The target is the H/ACA RNA-protein complex protein Gar1 from a Methanomicrobia archaeon.

Target sequence: MATKGKRLGTVLHVLNDQVIVRSGKLNIKRVLNATVVTAEKQQIGTVYDVFGPVGHPYVSIKVFASVKREELPQMTVFLR

Starting binder: QRLRDAGLVFTREGTPESLAKRMAVYGAYIAGLAAKEGDEEVIEEVERRLAAKSELAYEYFEVFFPSMDVEEDREAFPGLKTLEDFLDWFEEQ

In silico complex, binder last:
């Protein structure tokens, strides 16, 4: 039985070693540095920054070097 | 006049990247308001000012502007209503 995490959002764009997601409300202290995964549970990186409107923030995820960042746009990602 | 940060969060501070994100978020909100009024000259001015000051800020703006929902996000930007409001803050950065 696969563990299901909270949906973070869909990847909007790649900037350098980070990807940007527009998310809904978050518990900011709990999500910073949290591991981010795909629907298939592939770990892609960690939450680096949360910024913008508190009710609908942008989230920057630092992507692990082993992950092909160019494949991430439009994918839905989740907190592990 | 200083912009209030009520309703905004920025968890990384004190870096050029954090400043670029902040400039881009404020710029995207003003450009979003201008887009609702069909005021393309304001959008272009925001773009020019961001690009001139920080390529990274402009790159973030291109991501944020299409996703900015000024009606939903308005409460996060209480002191930011006009291009002049943005520029007054922006030119001090």

Every structure and outcome here comes from computer prediction, and no binding has been measured.

## Design 1: Phe64Lys

The binder's Phe64 rests against the target's Phe51 and Tyr58, so what happens with lysine there? The design ranks worse than the start. Lysine keeps both contacts and a backbone hydrogen bond to Tyr58, but its charge probably suits this aromatic patch poorly.

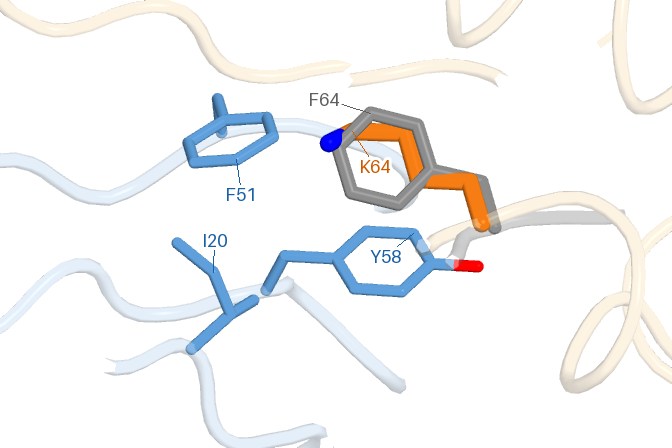
Phe64Lys beside the target's Ile20, Phe51 and Tyr58, with the old side chain gray, the new one orange and target residues blue. Only one of the repeated predictions is pictured each time, with dashes for its possible hydrogen bonds; some don't hold up in repeat predictions, and the text doesn't count them.

## Design 2: Glu59Asp

Does it matter if the binder's Glu59, which touches the target's Leu15, is shortened? The ranking is essentially unchanged, and the start is kept. Aspartate still reaches Leu15, so the extra carbon seems to add little.

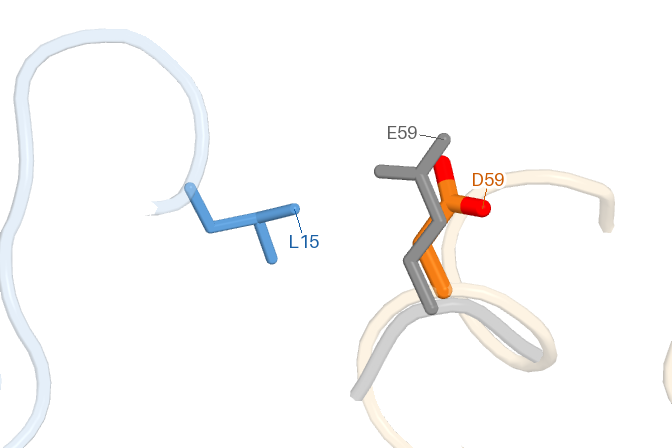
Glu59Asp next to the target's Leu15.

## Design 3: Lys21Leu

The binder's Lys21 forms a salt bridge with the target's Asp49, hydrogen-bonds to Ser60 and touches Phe51, so how does leucine compare? It scores below the start. Only the Phe51 contact survives, and leucine probably offers too little in exchange for two polar interactions.

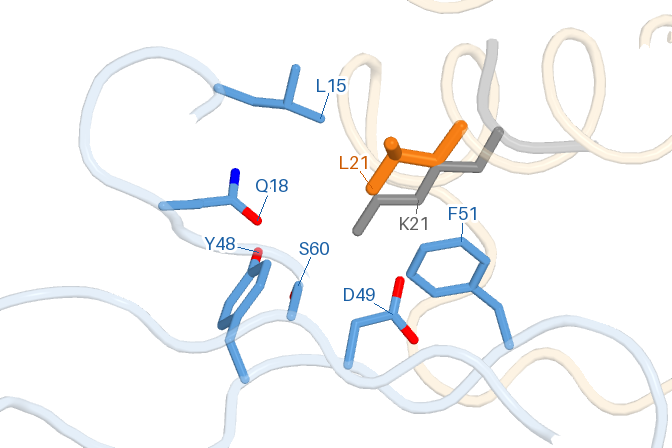
Lys21Leu with the target's Asp49, Phe51 and Ser60.

## Design 4: Thr11Ser/Val63Thr

What if serine replaces the binder's Thr11, which meets the target's Leu32, Asp49 and Val50, while threonine replaces Val63, which meets the target's Leu12, His13 and Ile20? The pair ranks about level with the start, which stays. Serine retains the hydroxyl and all the hydrogen bonds, while threonine, shaped much like valine, loses only Leu12.

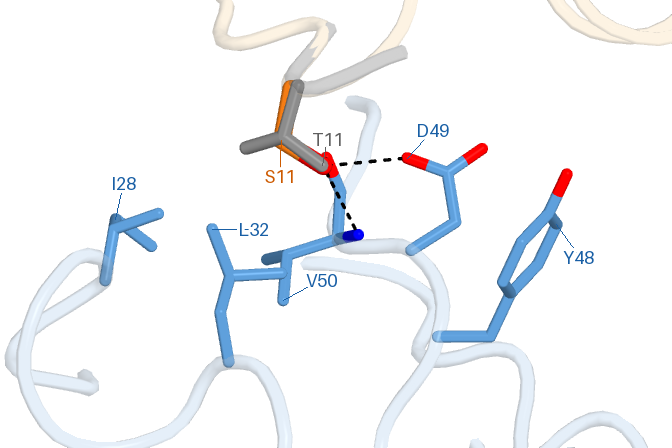
Thr11Ser near the target's Leu32, Asp49 and Val50.

## Design 5: Val9Gln/Val63Lys

How does the binder fare with polar residues replacing Val63 and Val9, the latter nestled among the target's Ile28, Val50, Phe51 and Val54? It is a poorer predicted binder. Gln9 loses the target's Val50, and Lys63 touches only His13. Both give up hydrophobic contact, so either could be responsible.

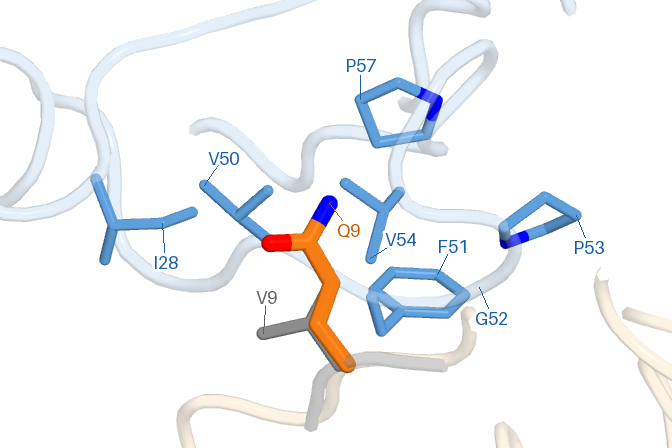
Val9Gln among the target's Ile28, Val50, Phe51 and Val54.

## Design 6: Phe64His

Can histidine stand in for the binder's Phe64 against the target's Phe51 and Tyr58? This design ranks worse than the start. Both contacts persist, although the binder's Lys21 loses its hydrogen bond to the target's Ser60. As with lysine, polarity is a plausible drawback.

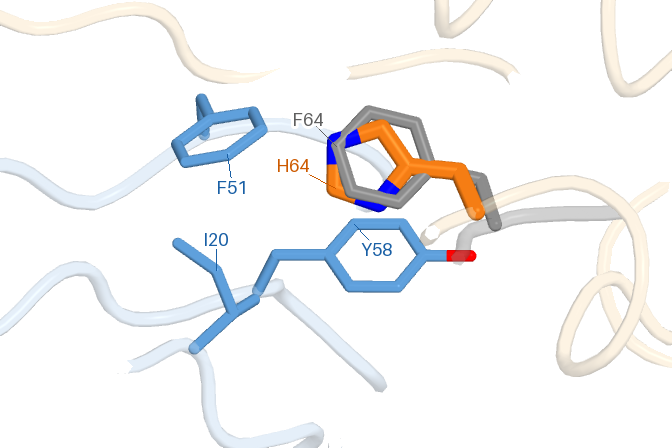
Phe64His facing the target's Phe51 and Tyr58.

## Design 7: Val63Leu

What does one more carbon do at the binder's Val63, beside the target's Leu12, His13 and Ile20? The design scores below the start. Leucine, though larger, touches only His13, suggesting that shape matters here as well as hydrophobicity.

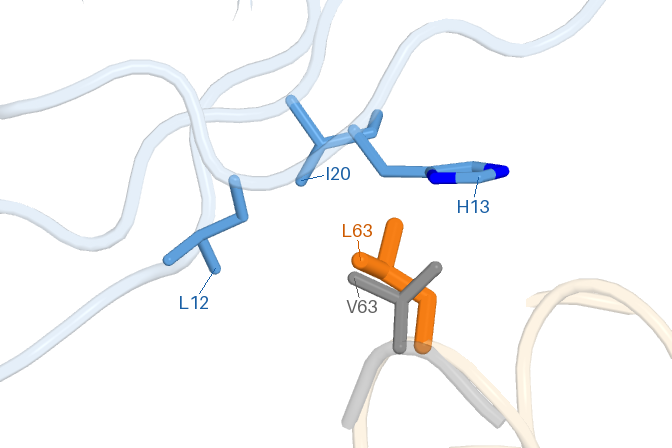
Val63Leu by the target's Leu12, His13 and Ile20.

## Design 8: Arg12Met/Glu55Pro

The binder's Arg12 lies against the target's Tyr48 and Asp49, and Glu55 has no steady target contact, so what follows from changing both? The design ranks better and becomes the best design so far. Met12 keeps both neighbors but loses a hydrogen bond to the Tyr48 backbone, and Pro55 makes no lasting contact. The contacts don't explain the gain, though proline might steady the binder's third helix.

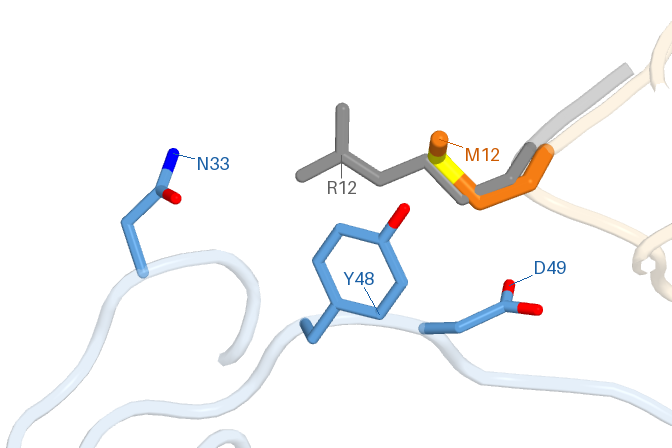
Arg12Met alongside the target's Tyr48 and Asp49.

## Design 9: Met12Arg/Asp73Glu

What if arginine returns beside the target's Tyr48 and Asp49, and the binder's Asp73, which pairs with the target's Arg22 and touches Pro53, is lengthened? This is a better predicted binder and the new best design so far, carrying Pro55 and Glu73. Arg12 regains its hydrogen bond, and Glu73 keeps the salt bridge. The binder's Thr11, Glu59 and Ser67 add hydrogen bonds to the target's Asp49, His13 and Arg22, respectively. Neither mutation can be credited alone.

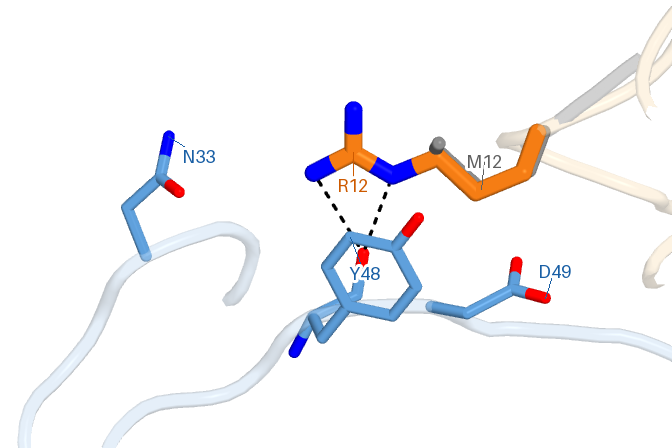
Met12Arg alongside the target's Tyr48 and Asp49.

## Design 10: Val9Gln/Arg12Tyr

How does the binder respond to changing both Val9, in the hydrophobic patch around the target's Val50, and Arg12, beside Tyr48 and Asp49? It ranks far worse than design 9. Gln9 gains a hydrogen bond to the target's Pro53 backbone but loses Val50, and the binder's backbone at 11 and 12 stops bonding to Asp49. Together the mutations probably unsettle this loop.

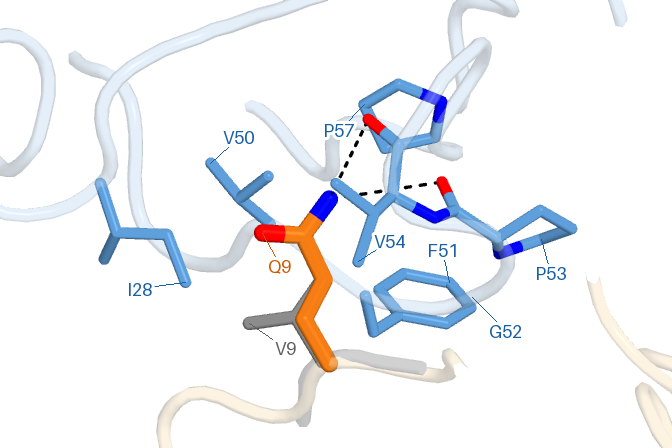
Val9Gln near the target's Val50, Phe51, Pro53 and Val54.

## Design 11: Leu56Phe/Val63Ser

In the best design so far, Leu56 touches the target's Leu15 and Val63 its Leu12 and His13, so what comes of enlarging one and shrinking the other? The result scores below design 9. Phe56 leaves the target's Leu15 and only grazes Asn16, while Ser63 keeps just His13. Lost hydrophobic contact at either site could account for it.

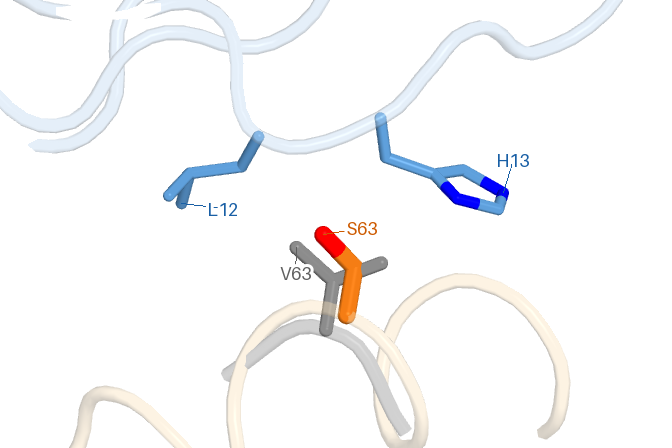
Val63Ser by the target's Leu12 and His13.

## Design 12: Phe64Leu

How does leucine compare with the binder's Phe64 against the target's Phe51 and Tyr58? It ranks better, and Leu64 joins the best design so far. The same contacts remain, and the binder's Val63 regains the target's Ile20, though a few contacts elsewhere lapse. A smaller nonpolar side chain may let this helix sit more snugly.

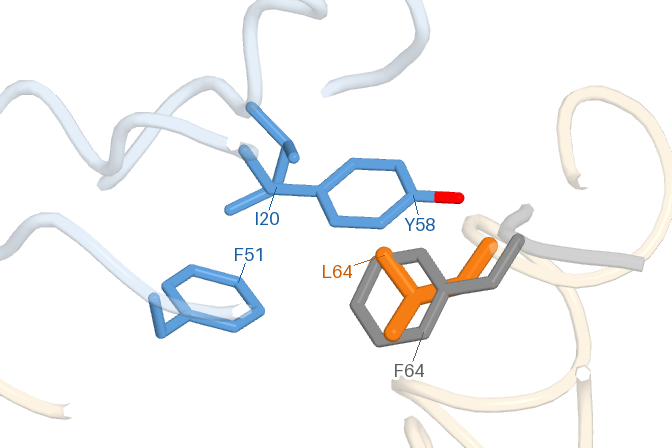
Phe64Leu with the target's Ile20, Phe51 and Tyr58.

## Design 13: Arg12Asn/Glu73Arg

What happens when the binder's Arg12, against the target's Tyr48 and Asp49, is shortened, and Glu73, paired with the target's Arg22, reverses its charge? The design is a poorer predicted binder than design 12. Asn12 loses its packing with Tyr48 and its backbone bond to Asp49. Arg73 reaches the target's His56 but brings positive charge close to Arg22. Repulsion is a likely cost, although both mutations may contribute.

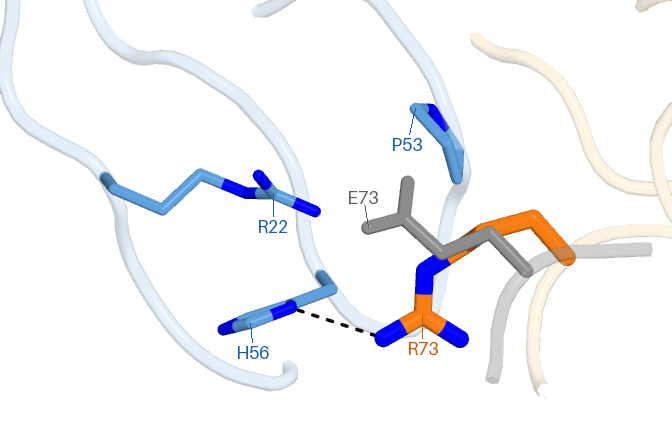
Glu73Arg near the target's Arg22, Pro53 and His56.

## Design 14: Glu59Asp/Glu73Ile

What if the binder's Glu59, at the target's Leu15, is shortened while isoleucine replaces Glu73, at the target's Arg22 and Pro53? The ranking holds about steady, and design 12 is kept. Asp59 still touches Leu15, and Ile73 keeps Pro53 without the salt bridge. That bridge appears dispensable, perhaps offset by new contacts such as a hydrogen bond from the binder's Glu72 to the target's His56.

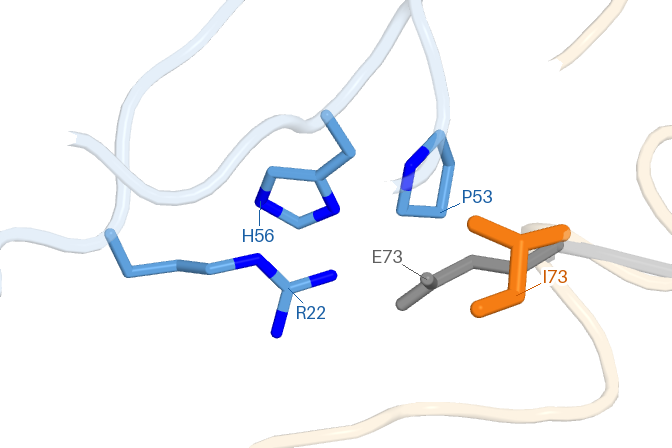
Glu73Ile near the target's Arg22, Pro53 and His56.

## Design 15: Gly7Ala/Leu64Met

The binder's Gly7 bonds backbone to backbone with the target's Val54, and Leu64 meets Phe51 and Tyr58, so how do alanine and methionine fare? They score below design 12. The contacts are unchanged and offer no explanation. The loop may need glycine's flexibility, or methionine may fit less neatly.

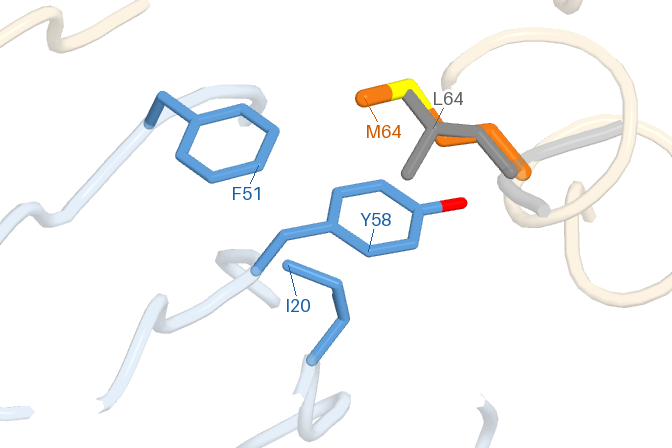
Leu64Met facing the target's Phe51 and Tyr58.

## Design 16: Val9Phe

What does an aromatic ring do in place of the binder's Val9, which now touches the target's Val50, Phe51 and Val54? The design ranks far worse than design 12. Phenylalanine trades all three for the target's Ile28, and the binder's Thr11 and Arg12 lose their backbone bonds to Asp49. The ring is probably too bulky for the space.

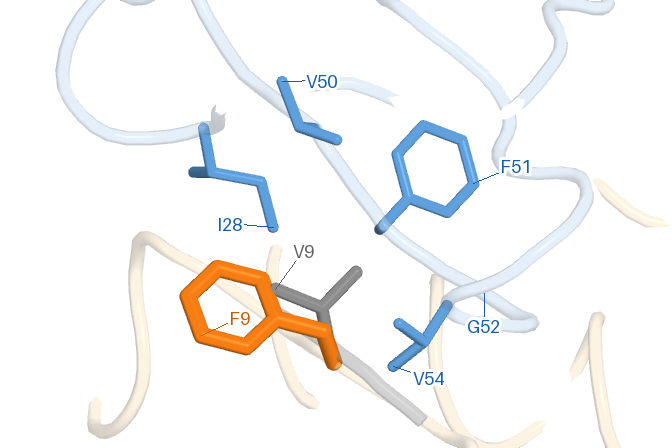
Val9Phe among the target's Ile28, Val50, Phe51 and Val54.

## Design 17: Lys21Trp

How does tryptophan compare with the binder's Lys21, which engages the target's Asp49, Phe51 and Ser60? The two rank about the same, so lysine stays. Tryptophan loses both polar interactions but spreads across the target's Leu15, Ile20 and Phe51. This broader contact may supply the compensation that leucine lacked.

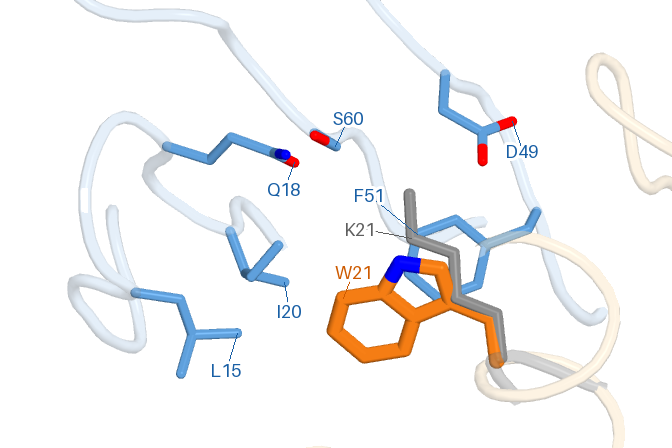
Lys21Trp with the target's Leu15, Ile20, Asp49, Phe51 and Ser60.

## Design 18: Val9Leu

Can leucine take the place of the binder's Val9 among the target's Val50, Phe51 and Val54? It makes a poorer predicted binder than design 12. Leucine keeps Val50 and reaches Ile28 but loses Phe51 and Val54, suggesting that even a little extra length spoils the fit.

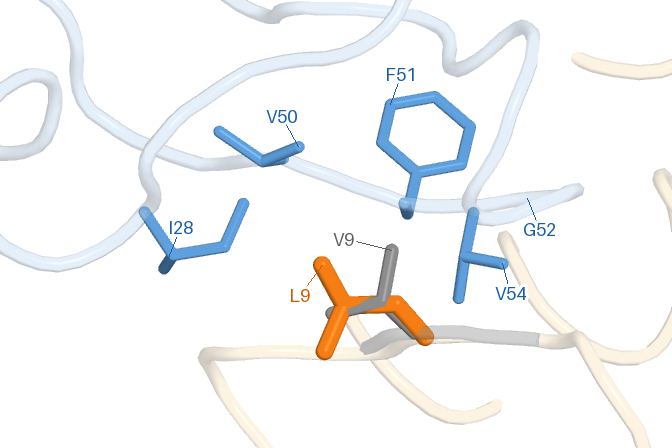
Val9Leu among the target's Ile28, Val50, Phe51 and Val54.

## What the predictions favor

The best overall is design 12, which carries Glu55Pro/Phe64Leu/Asp73Glu, has a confidently predicted interface and ranks far better than the start.

Final binder: QRLRDAGLVFTREGTPESLAKRMAVYGAYIAGLAAKEGDEEVIEEVERRLAAKSPLAYEYFEVLFPSMDVEEEREAFPGLKTLEDFLDWFEEQ

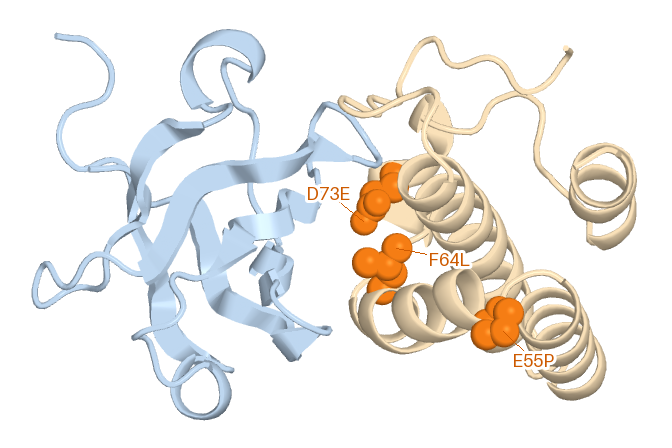
The final complex, with the target pale blue, the binder pale orange and side chains that differ from the start as orange spheres.

The predictions favor a binder loop, residues 7 to 12, that hydrogen-bonds along the target from Tyr48 to Val54. Position 9 does best with compact valine, as every design with glutamine, leucine or phenylalanine there ranks worse. Threonine or serine supplies the hydroxyl at 11, and the best design keeps glycine at 7 and arginine at 12.

The binder's helices cover the target's hydrophobic face around Leu15, Ile20, Phe51 and Tyr58. Binder position 63 favors a small, beta-branched side chain, and 64 favors leucine, with lysine and histidine best avoided. Position 21 takes either lysine for polar bonds or tryptophan for broad packing, while leucine falls short.

At binder position 59, either acidic residue serves. Position 73 accepts glutamate or isoleucine, but a positive charge beside the target's Arg22 looks unfavorable. Pro55 is worth keeping, although its own contribution is never isolated.